Interviewer: The target is the archaeal osmotically inducible protein OsmC: MKAHLTQIGEMAFEARAEGRPPIVLDAAGKGDDPKGPSPFQAALLAAMGCAASDIVWILRKQKAPLAKLEIEAEAERAETEPRVLTTVHLHYKVYGEGVSEAAVKRAIDLSTEKYCSVGIMLRRAGVAWENTFEILPGT

The starting design is a 67-residue minibinder: SYVSEEELKAAIAVLDRLVASYRAGKPIKLSDKELDLALIAAMYSHRNGLGDQKEIDRAFDFYFDNQ

Predicted starting complex, target first:
């Protein structure tokens, strides 16, 4: 896997993995109108995307009638430098009439323990991990 | 991550039973652990471009339609 990053502003960067559209990262503070997530925030967003792709795939294999998936995340950092990630809580909103609680729990457990490589990297580094979910009607 | 070589072998064996059930048109019963193993092997096959993905999909559909 190859990737490239180029500076496009004072603290703004355009980054891409080969063969994919780019993303924008911006290390600027809130008061400086950042043009994208910070590198640290992007790590959390990548874990969410990794988990989401696993959940969708596993639910589809279980023939679950998934309408859409949303994830809300809360994360904490150490108070001391380099202020590493210490806790992550992912809350899964699973939309779909007839999606079973057992199917969702299986998907989340398999993703967390076996498949979400980004999340597993963070958990191996000592990040505390919690998952919750709710099942909602499809729109 | 991780799926050991032993767990992967067990997972592939359960997936093979699921596909054989579909091919024969004879439903099988899987425990929760066996269903987890079948899903492990299916994800492994998907990520590595192994096996017939459409047949695996149909085998899972057949399993859940007959529970």
């Amino acid at each position: 896997m190859k990737a490239h990053l180029t500076q496009i502003g004072e603290m703004a960067f355009e980054a891409r993995a080969e063969g994919r559209p780019p993303i924008v990262l911006d290390a600027a503070g809130k008061g400086d109108d950042p043009k994208g997530p910070s590198p640290f925030q992007a790590a959390l967003l990548a874990a969410m995307g990794c988990a989401a792709s696993d959940i969708v795939w596993i639910l589809r294999k279980q023939k679950a009638p998934l309408a859409k998936l949303e994830i809300e995340a809360e994360a904490e950092r150490a108070e001391t430098e380099p202020r590493v990630l210490t806790t992550v809580h992912l809350h899964y909103k699973v939309y779909g009439e007839g999606v079973s609680e057992a199917a969702v729990k299986r998907a989340i457990d398999l993703s967390t323990e076996k498949y979400c490589s980004v999340g597993i990297m963070l958990r191996r580094a000592g990040v505390a991990w919690e998952n919750t979910f709710e099942i909602l009607p499809g729109t | 991550s991780y799926v050991s070589e032993e767990e992967l072998k067990a997972a592939i064996a359960v997936l093979d039973r699921l596909v054989a059930s579909y091919r024969a048109g004879k439903p099988i019963k899987l425990s929760d652990k066996e269903l987890d193993l079948a899903l492990i092997a299916a994800m492994y096959s998907h990520r590595n471009g192994l096996g017939d993905q459409k047949e695996i999909d149909r085998a899972f559909d057949f399993y859940f339609d007959n529970q």

Where do they meet?

Designer: On a mostly helical surface, where the target's Trp57, Ile58, Leu110 and Tyr115 offer nonpolar contact among the charged Asp54, Lys61, Lys63, Arg106 and Lys114. Binder helix 2 supplies most of the interface, helix 3 lies beside target Lys61 to Lys63, and the N-terminal loop and helix 1 reach Lys114. All structures and binding effects here are computed, and only experiments could confirm them.

Interviewer: The first round mutates the binder with I40L. What happens?

Designer: Ile40, in helix 2, rests against target Leu110, Lys114 and Tyr115, with a backbone hydrogen bond to Tyr115. The mutation is predicted to be tolerated, without gain, so the starting design remains the incumbent, our best so far. Leucine only grazes Lys114, and the contacts don't explain why that costs nothing.

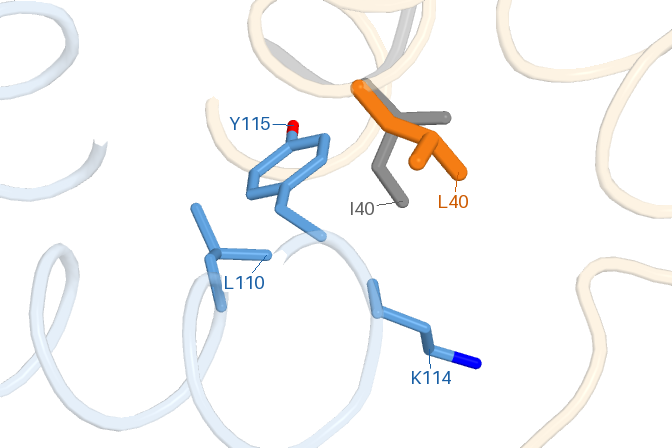
I40L beside target Leu110, Lys114 and Tyr115, with the old side chain gray, the new one orange and target residues blue. Throughout, dashed lines are the polar contacts of just the one model drawn; some don't hold up in repeat predictions, and the text doesn't count them.

Interviewer: What about I40F+R47K+D61E?

Designer: Besides Ile40, this replaces Arg47 in helix 2, which forms a salt bridge with target Asp54, leans on Tyr115 and hydrogen-bonds to its backbone. Binder Asp61, in helix 3, just brushes target Lys63. The variant comes out behind in the prediction. It has no reliable placement; phenylalanine may be too bulky, but no mutation is isolated.

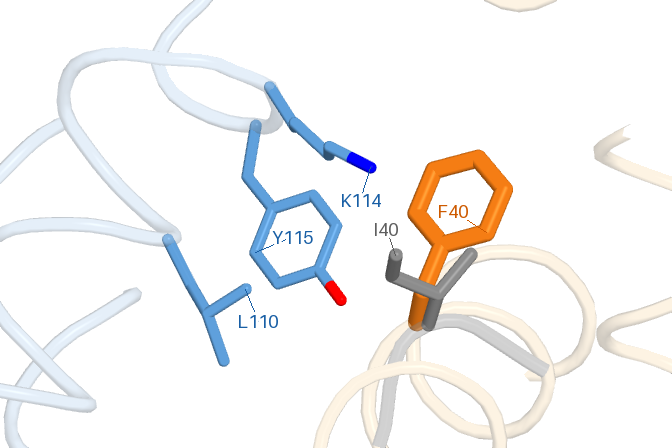
I40F with target Leu110, Lys114 and Tyr115.

Interviewer: And E7P+M43V+R47Y?

Designer: Glu7 in helix 1 pairs with target Lys114, while Met43, a turn from Arg47, nestles among target Trp57, Ile58 and Tyr115. Predicted affinity is far lower, and the docking is uncertain. Proline could disturb the helix, and valine lacks methionine's reach, though any of the three could contribute.

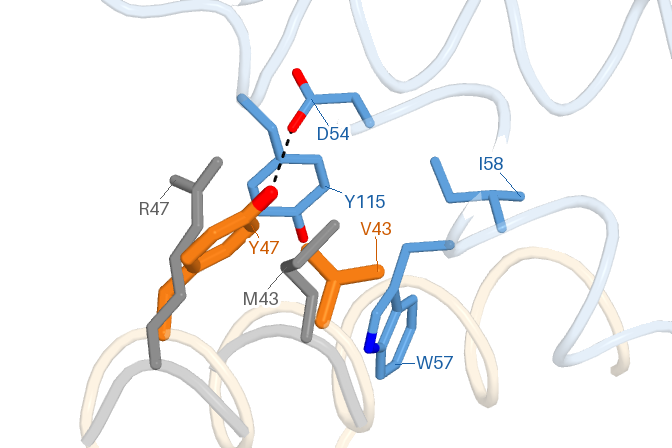
M43V and R47Y with target Asp54, Trp57, Ile58 and Tyr115.

Interviewer: How does S1G+H46A+R47D fare?

Designer: Ser1 hydrogen-bonds to the backbone of target Lys114. His46, next to Arg47, lies against target Trp57 and hydrogen-bonds to it. Predicted affinity is about unchanged. Glycine makes no lasting contact, alanine still meets Trp57, and aspartate skims target Tyr115. Binder Tyr2 gains contact with target Ile120, which might compensate. Arg47 appears dispensable in this combination.

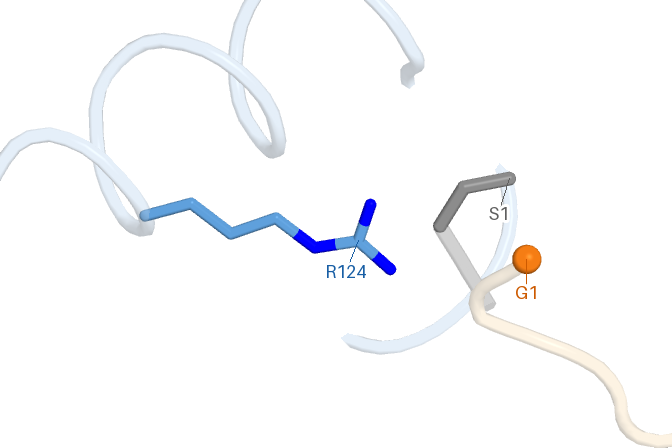
S1G near target Arg124, with the old binder laid onto the new pose.

Interviewer: What does Y2L do?

Designer: In the incumbent's loop, Tyr2 only brushes target Glu113, Lys114 and Arg124. The prediction comes out level. Leucine settles against target Ile120 and Arg124, so added contact need not mean a better design.

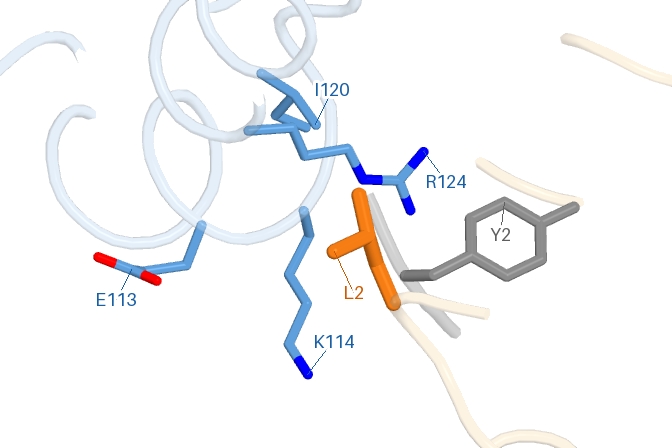
Y2L with target Glu113, Lys114, Ile120 and Arg124.

Interviewer: And next door, V3F?

Designer: Val3 makes glancing contact with target Lys114. The variant is about as likely to bind, by the model. The ring merely skirts target Lys114 and Tyr115, probably burying little extra surface.

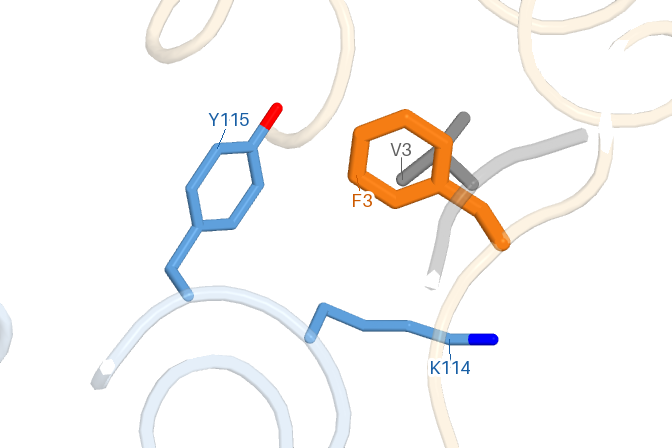
V3F with target Lys114 and Tyr115.

Interviewer: What about D57Q, in helix 3?

Designer: Asp57 forms a salt bridge with target Lys61. The swap is predicted to be neutral. Glutamine lies along that lysine and hydrogen-bonds to it, suggesting that an uncharged partner suffices. Binder Tyr2 and Asp65 also gain close contact with target Ile120 and Lys63, respectively.

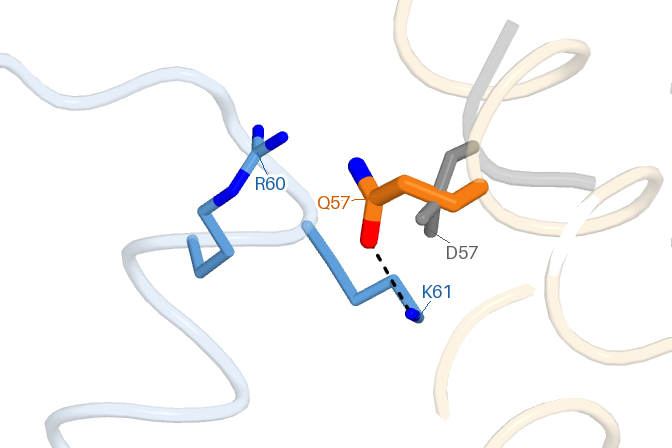
D57Q with target Arg60 and Lys61.

Interviewer: And H46A on its own?

Designer: That removes the ring that touches and hydrogen-bonds to target Trp57. Predicted affinity holds steady. Alanine scarcely reaches Trp57, so the histidine seems to add little here.

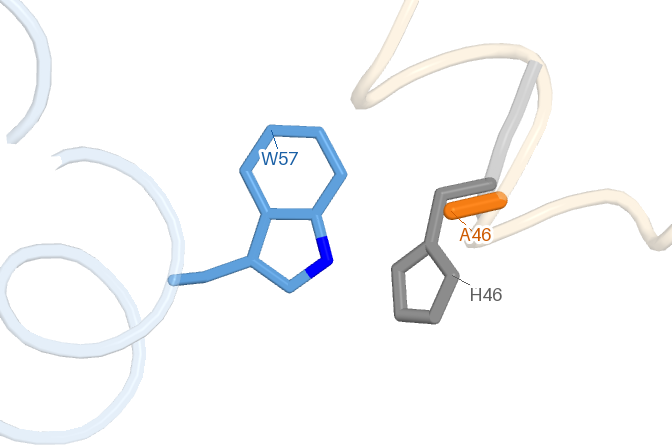
H46A with target Trp57.

Interviewer: What comes of V19I?

Designer: Val19, in helix 1, has no persistent target contact. The prediction is essentially unchanged, presumably because isoleucine also stays clear of the interface.

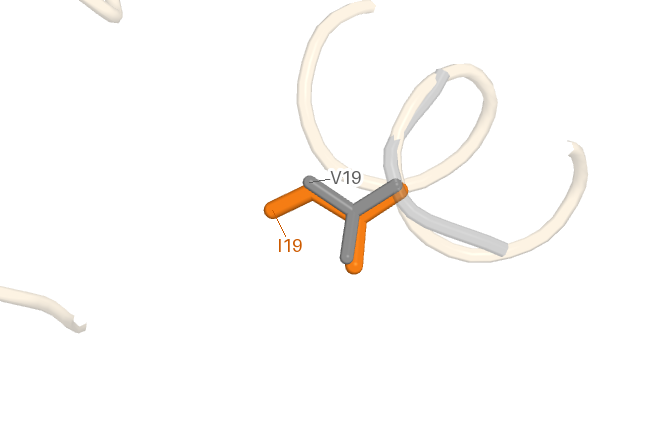
V19I, with no target residue close enough to draw.

Interviewer: How about L39E?

Designer: Leu39, in helix 2, sits among target Lys61, Gln62, Arg106 and Leu110. The mutation is predicted to be severely damaging. No dependable arrangement emerges. Despite the positive charges nearby, this spot probably needs a nonpolar group: lysine and arginine have long hydrocarbon stems, and burying a carboxylate is costly.

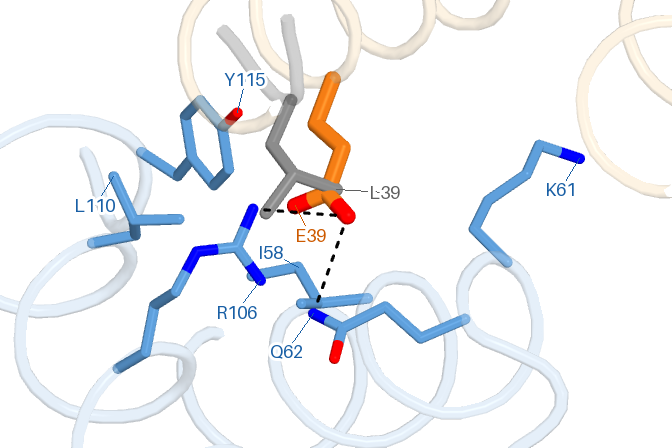
L39E with target Ile58, Lys61, Gln62, Arg106, Leu110 and Tyr115.

Interviewer: And S1L+H46L+R47V?

Designer: The old residues hydrogen-bond to target Lys114, Trp57 and Tyr115, respectively, and the arginine pairs with Asp54. This variant is less likely to bind, by the model, and cannot be placed with confidence. These positions accepted other replacements together, so lost polar bonds alone are an unlikely explanation.

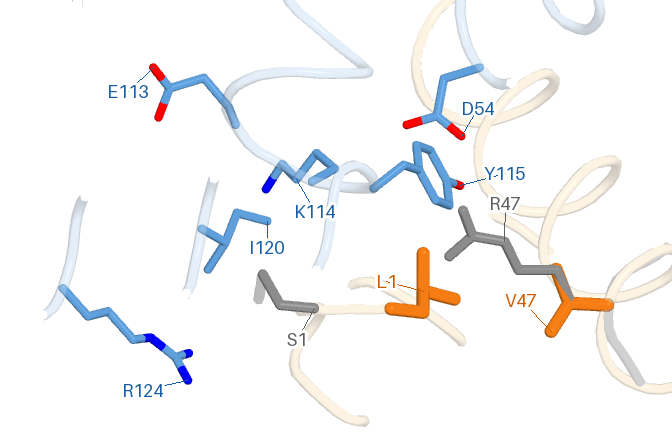
S1L and R47V laid onto the earlier design's pose, with target residues including Asp54, Lys114 and Tyr115.

Interviewer: What happens with Y2I+D36T+I40L?

Designer: Tyr2 has only its light contacts, Asp36 in helix 2 pairs with target Arg106 and touches Leu110, and binder Ile40 meets target Leu110, Lys114 and Tyr115. The combination comes out ahead in the prediction and becomes the incumbent. Ile2 lies against target Lys114 and Ile120, Thr36 keeps the Leu110 contact without the salt bridge, and Leu40 preserves its predecessor's contacts. Since I40L alone was neutral, better nonpolar contact from the loop is a plausible cause, but the credit can't be divided.

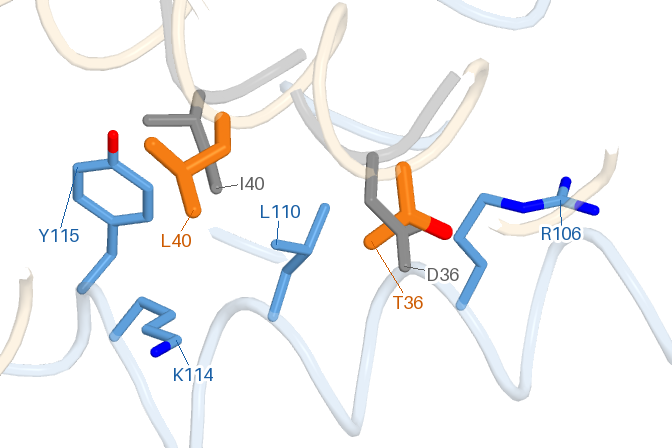
I40L and D36T with target Arg106, Leu110, Lys114 and Tyr115.

Interviewer: From that design, what does I2Q do?

Designer: It replaces the side chain resting on target Lys114 and Ile120, and is predicted to be tolerated, with no advantage. Gln2 makes a backbone hydrogen bond to Lys114, perhaps offsetting the lost nonpolar contact.

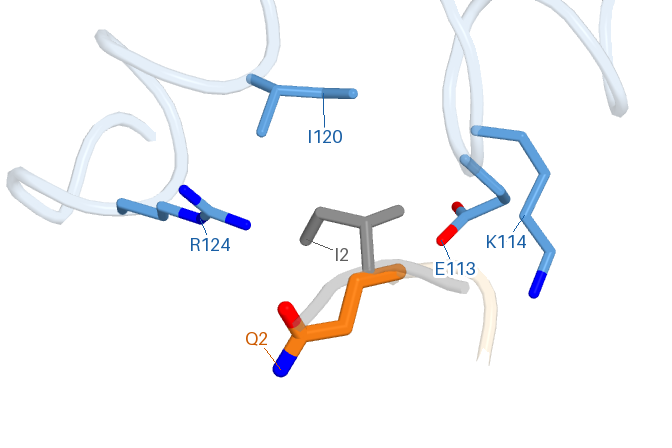
I2Q with target Glu113, Lys114, Ile120 and Arg124.

Interviewer: And I2D?

Designer: The same Ile2 contacts are at stake. Predicted affinity is again similar, so isoleucine stays. Asp2 forms a salt bridge with target Arg124 while binder Arg47 loses its bridge to target Asp54, possibly an even trade.

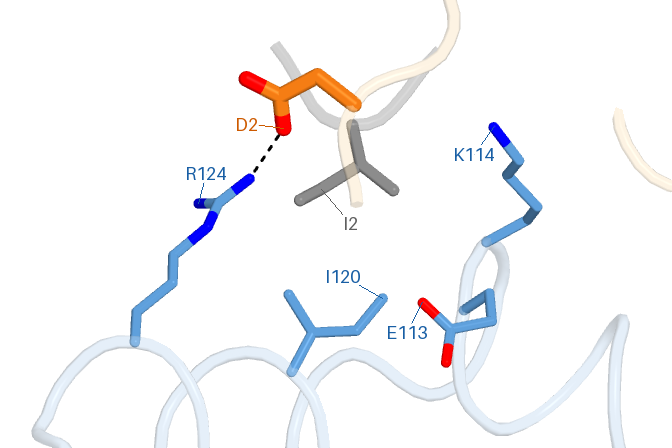
I2D with target Glu113, Lys114, Ile120 and Arg124.

Interviewer: What about S45Y?

Designer: Ser45 is in helix 2 but makes no sustained contact with OsmC. The mutation is predicted to stabilize the complex and is carried forward. Tyrosine makes none either, so the contacts don't explain the gain.

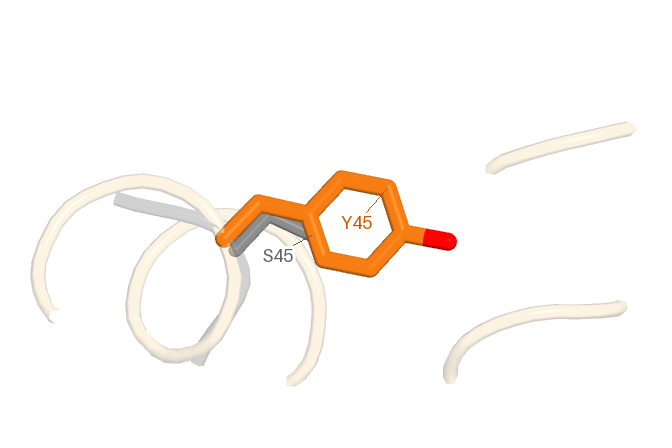
S45Y, with no target residue near enough to show.

Interviewer: How does V3I fare?

Designer: In this incumbent, Val3 rests against target Lys114. Predicted affinity is much higher, and the mutation is kept. Ile3 reaches both Lys114 and Tyr115 of the target, and binder Ile2 gains a backbone hydrogen bond to Lys114. Meanwhile, binder Thr36 and Leu39 lose contact with target Leu110, and Leu40 stops pressing against Tyr115, though its hydrogen bond remains. One extra carbon may seat the loop better, which phenylalanine's flat ring apparently didn't do in the starting design.

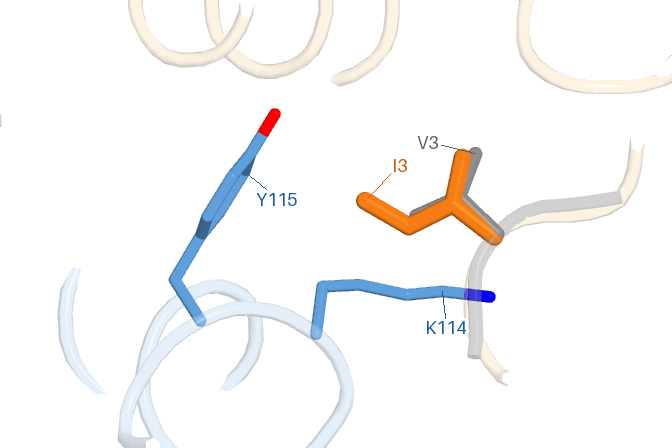
V3I with target Lys114 and Tyr115.

Interviewer: And I2D+L40I+H46A?

Designer: Ile2 now touches target Lys114, Ile120 and Arg124, besides making its backbone bond. Leu40 meets target Leu110 and Lys114, and His46 engages target Trp57. The set is predicted to destabilize the complex greatly. Asp2 has only a salt bridge to Arg124, Ile40 loses Lys114, and Ala46 touches Trp57 without a hydrogen bond. Elsewhere, binder Thr36 and Leu39 regain Leu110, but Thr36 leaves target Arg106, binder Tyr44 loses a backbone bond to target Tyr115, and binder Asp61 fits less closely against target Lys63. Each incoming residue was acceptable earlier, so the combination or the changed background probably matters.

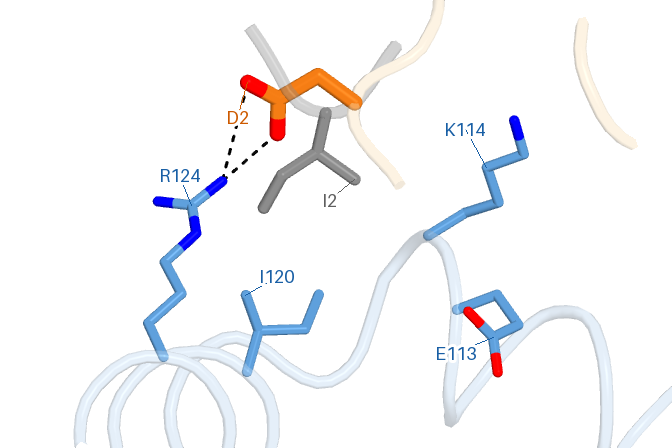
I2D with target Glu113, Lys114, Ile120 and Arg124.

Interviewer: What does I2F do?

Designer: It replaces the same isoleucine, with its backbone bond and its contacts to target Lys114, Ile120 and Arg124. The variant falls far behind in the prediction. Phenylalanine only grazes Lys114 and Arg124 and the bond disappears, although binder Leu40 regains close contact with target Tyr115. Position 2 seems to have become selective once the loop fitted more closely.

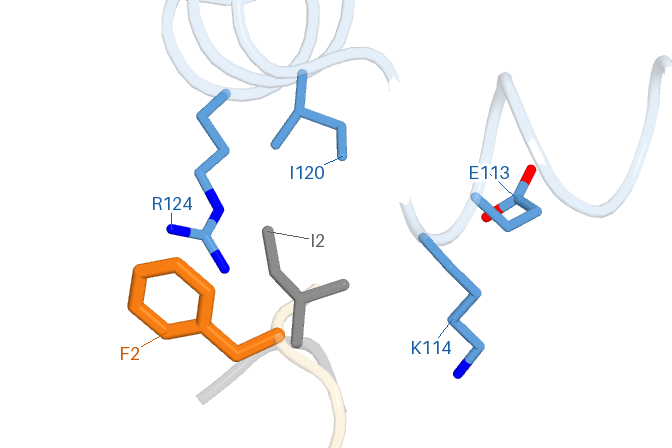
I2F with target Glu113, Lys114, Ile120 and Arg124.

Interviewer: And I3Y+T36D+R47E?

Designer: Ile3 contacts target Lys114 and Tyr115, Thr36 meets target Arg106, and Arg47 engages target Asp54 and Tyr115. The result is far less likely to bind, by the model, with no trustworthy pose. Tyrosine might crowd the loop and glutamate might repel Asp54, but the effects aren't separated, and aspartate at 47 was tolerated in another combination.

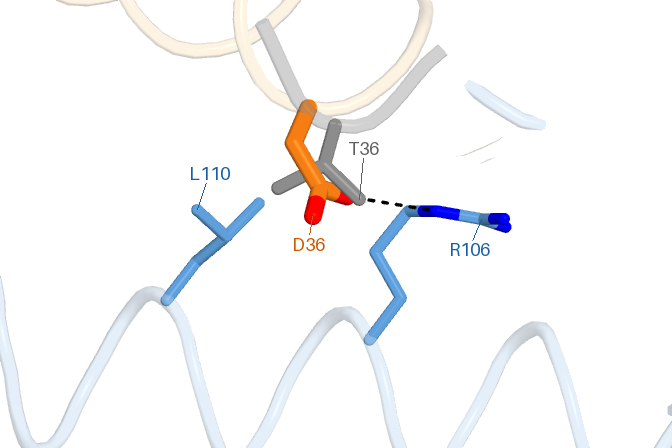
T36D with target Arg106 and Leu110.

Interviewer: Which design is best overall?

Designer: The one carrying Y2I+V3I+D36T+I40L+S45Y, whose modelled interface is confident and whose predicted affinity is far higher than the starting design's: SIISEEELKAAIAVLDRLVASYRAGKPIKLSDKELTLALLAAMYYHRNGLGDQKEIDRAFDFYFDNQ

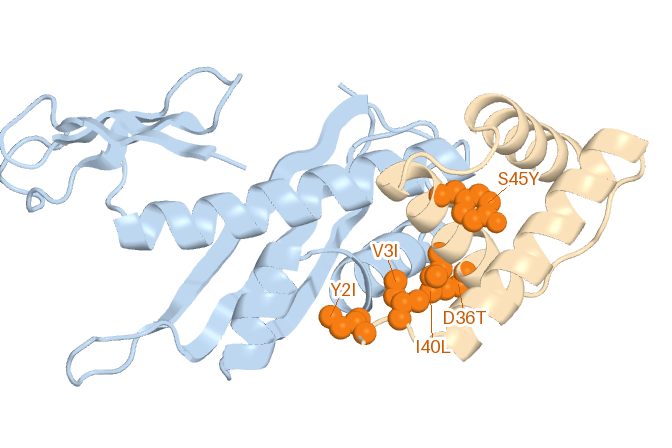
The final complex, with the target pale blue, the binder pale orange and side chains that differ from the start as orange spheres.

Interviewer: What does this target want from a binder?

Designer: The predictions favor branched aliphatic side chains in the binder's loop, with Ile2 and Ile3 covering target Lys114, Tyr115, Ile120 and Arg124. In helix 2, they favor nonpolar Leu39, Leu40 and Met43 over the target patch around Trp57, Ile58, Leu110 and Tyr115, although Met43 is never changed alone. Binder Tyr45 helps for reasons that remain unclear.

Around this core, binder Glu7, Asp32 and Asp57 pair with target Lys114, Arg106 and Lys61, and binder Asp61 and Asp65 share target Lys63. Glutamine can also serve at binder position 57. His46 and Arg47 supply polar contacts, but could be replaced in the starting design.

The predictions argue against a negative charge at binder position 39, against phenylalanine at position 2 once Ile3 is present, and against assuming that a mutation tolerated in one design will be tolerated in its successors.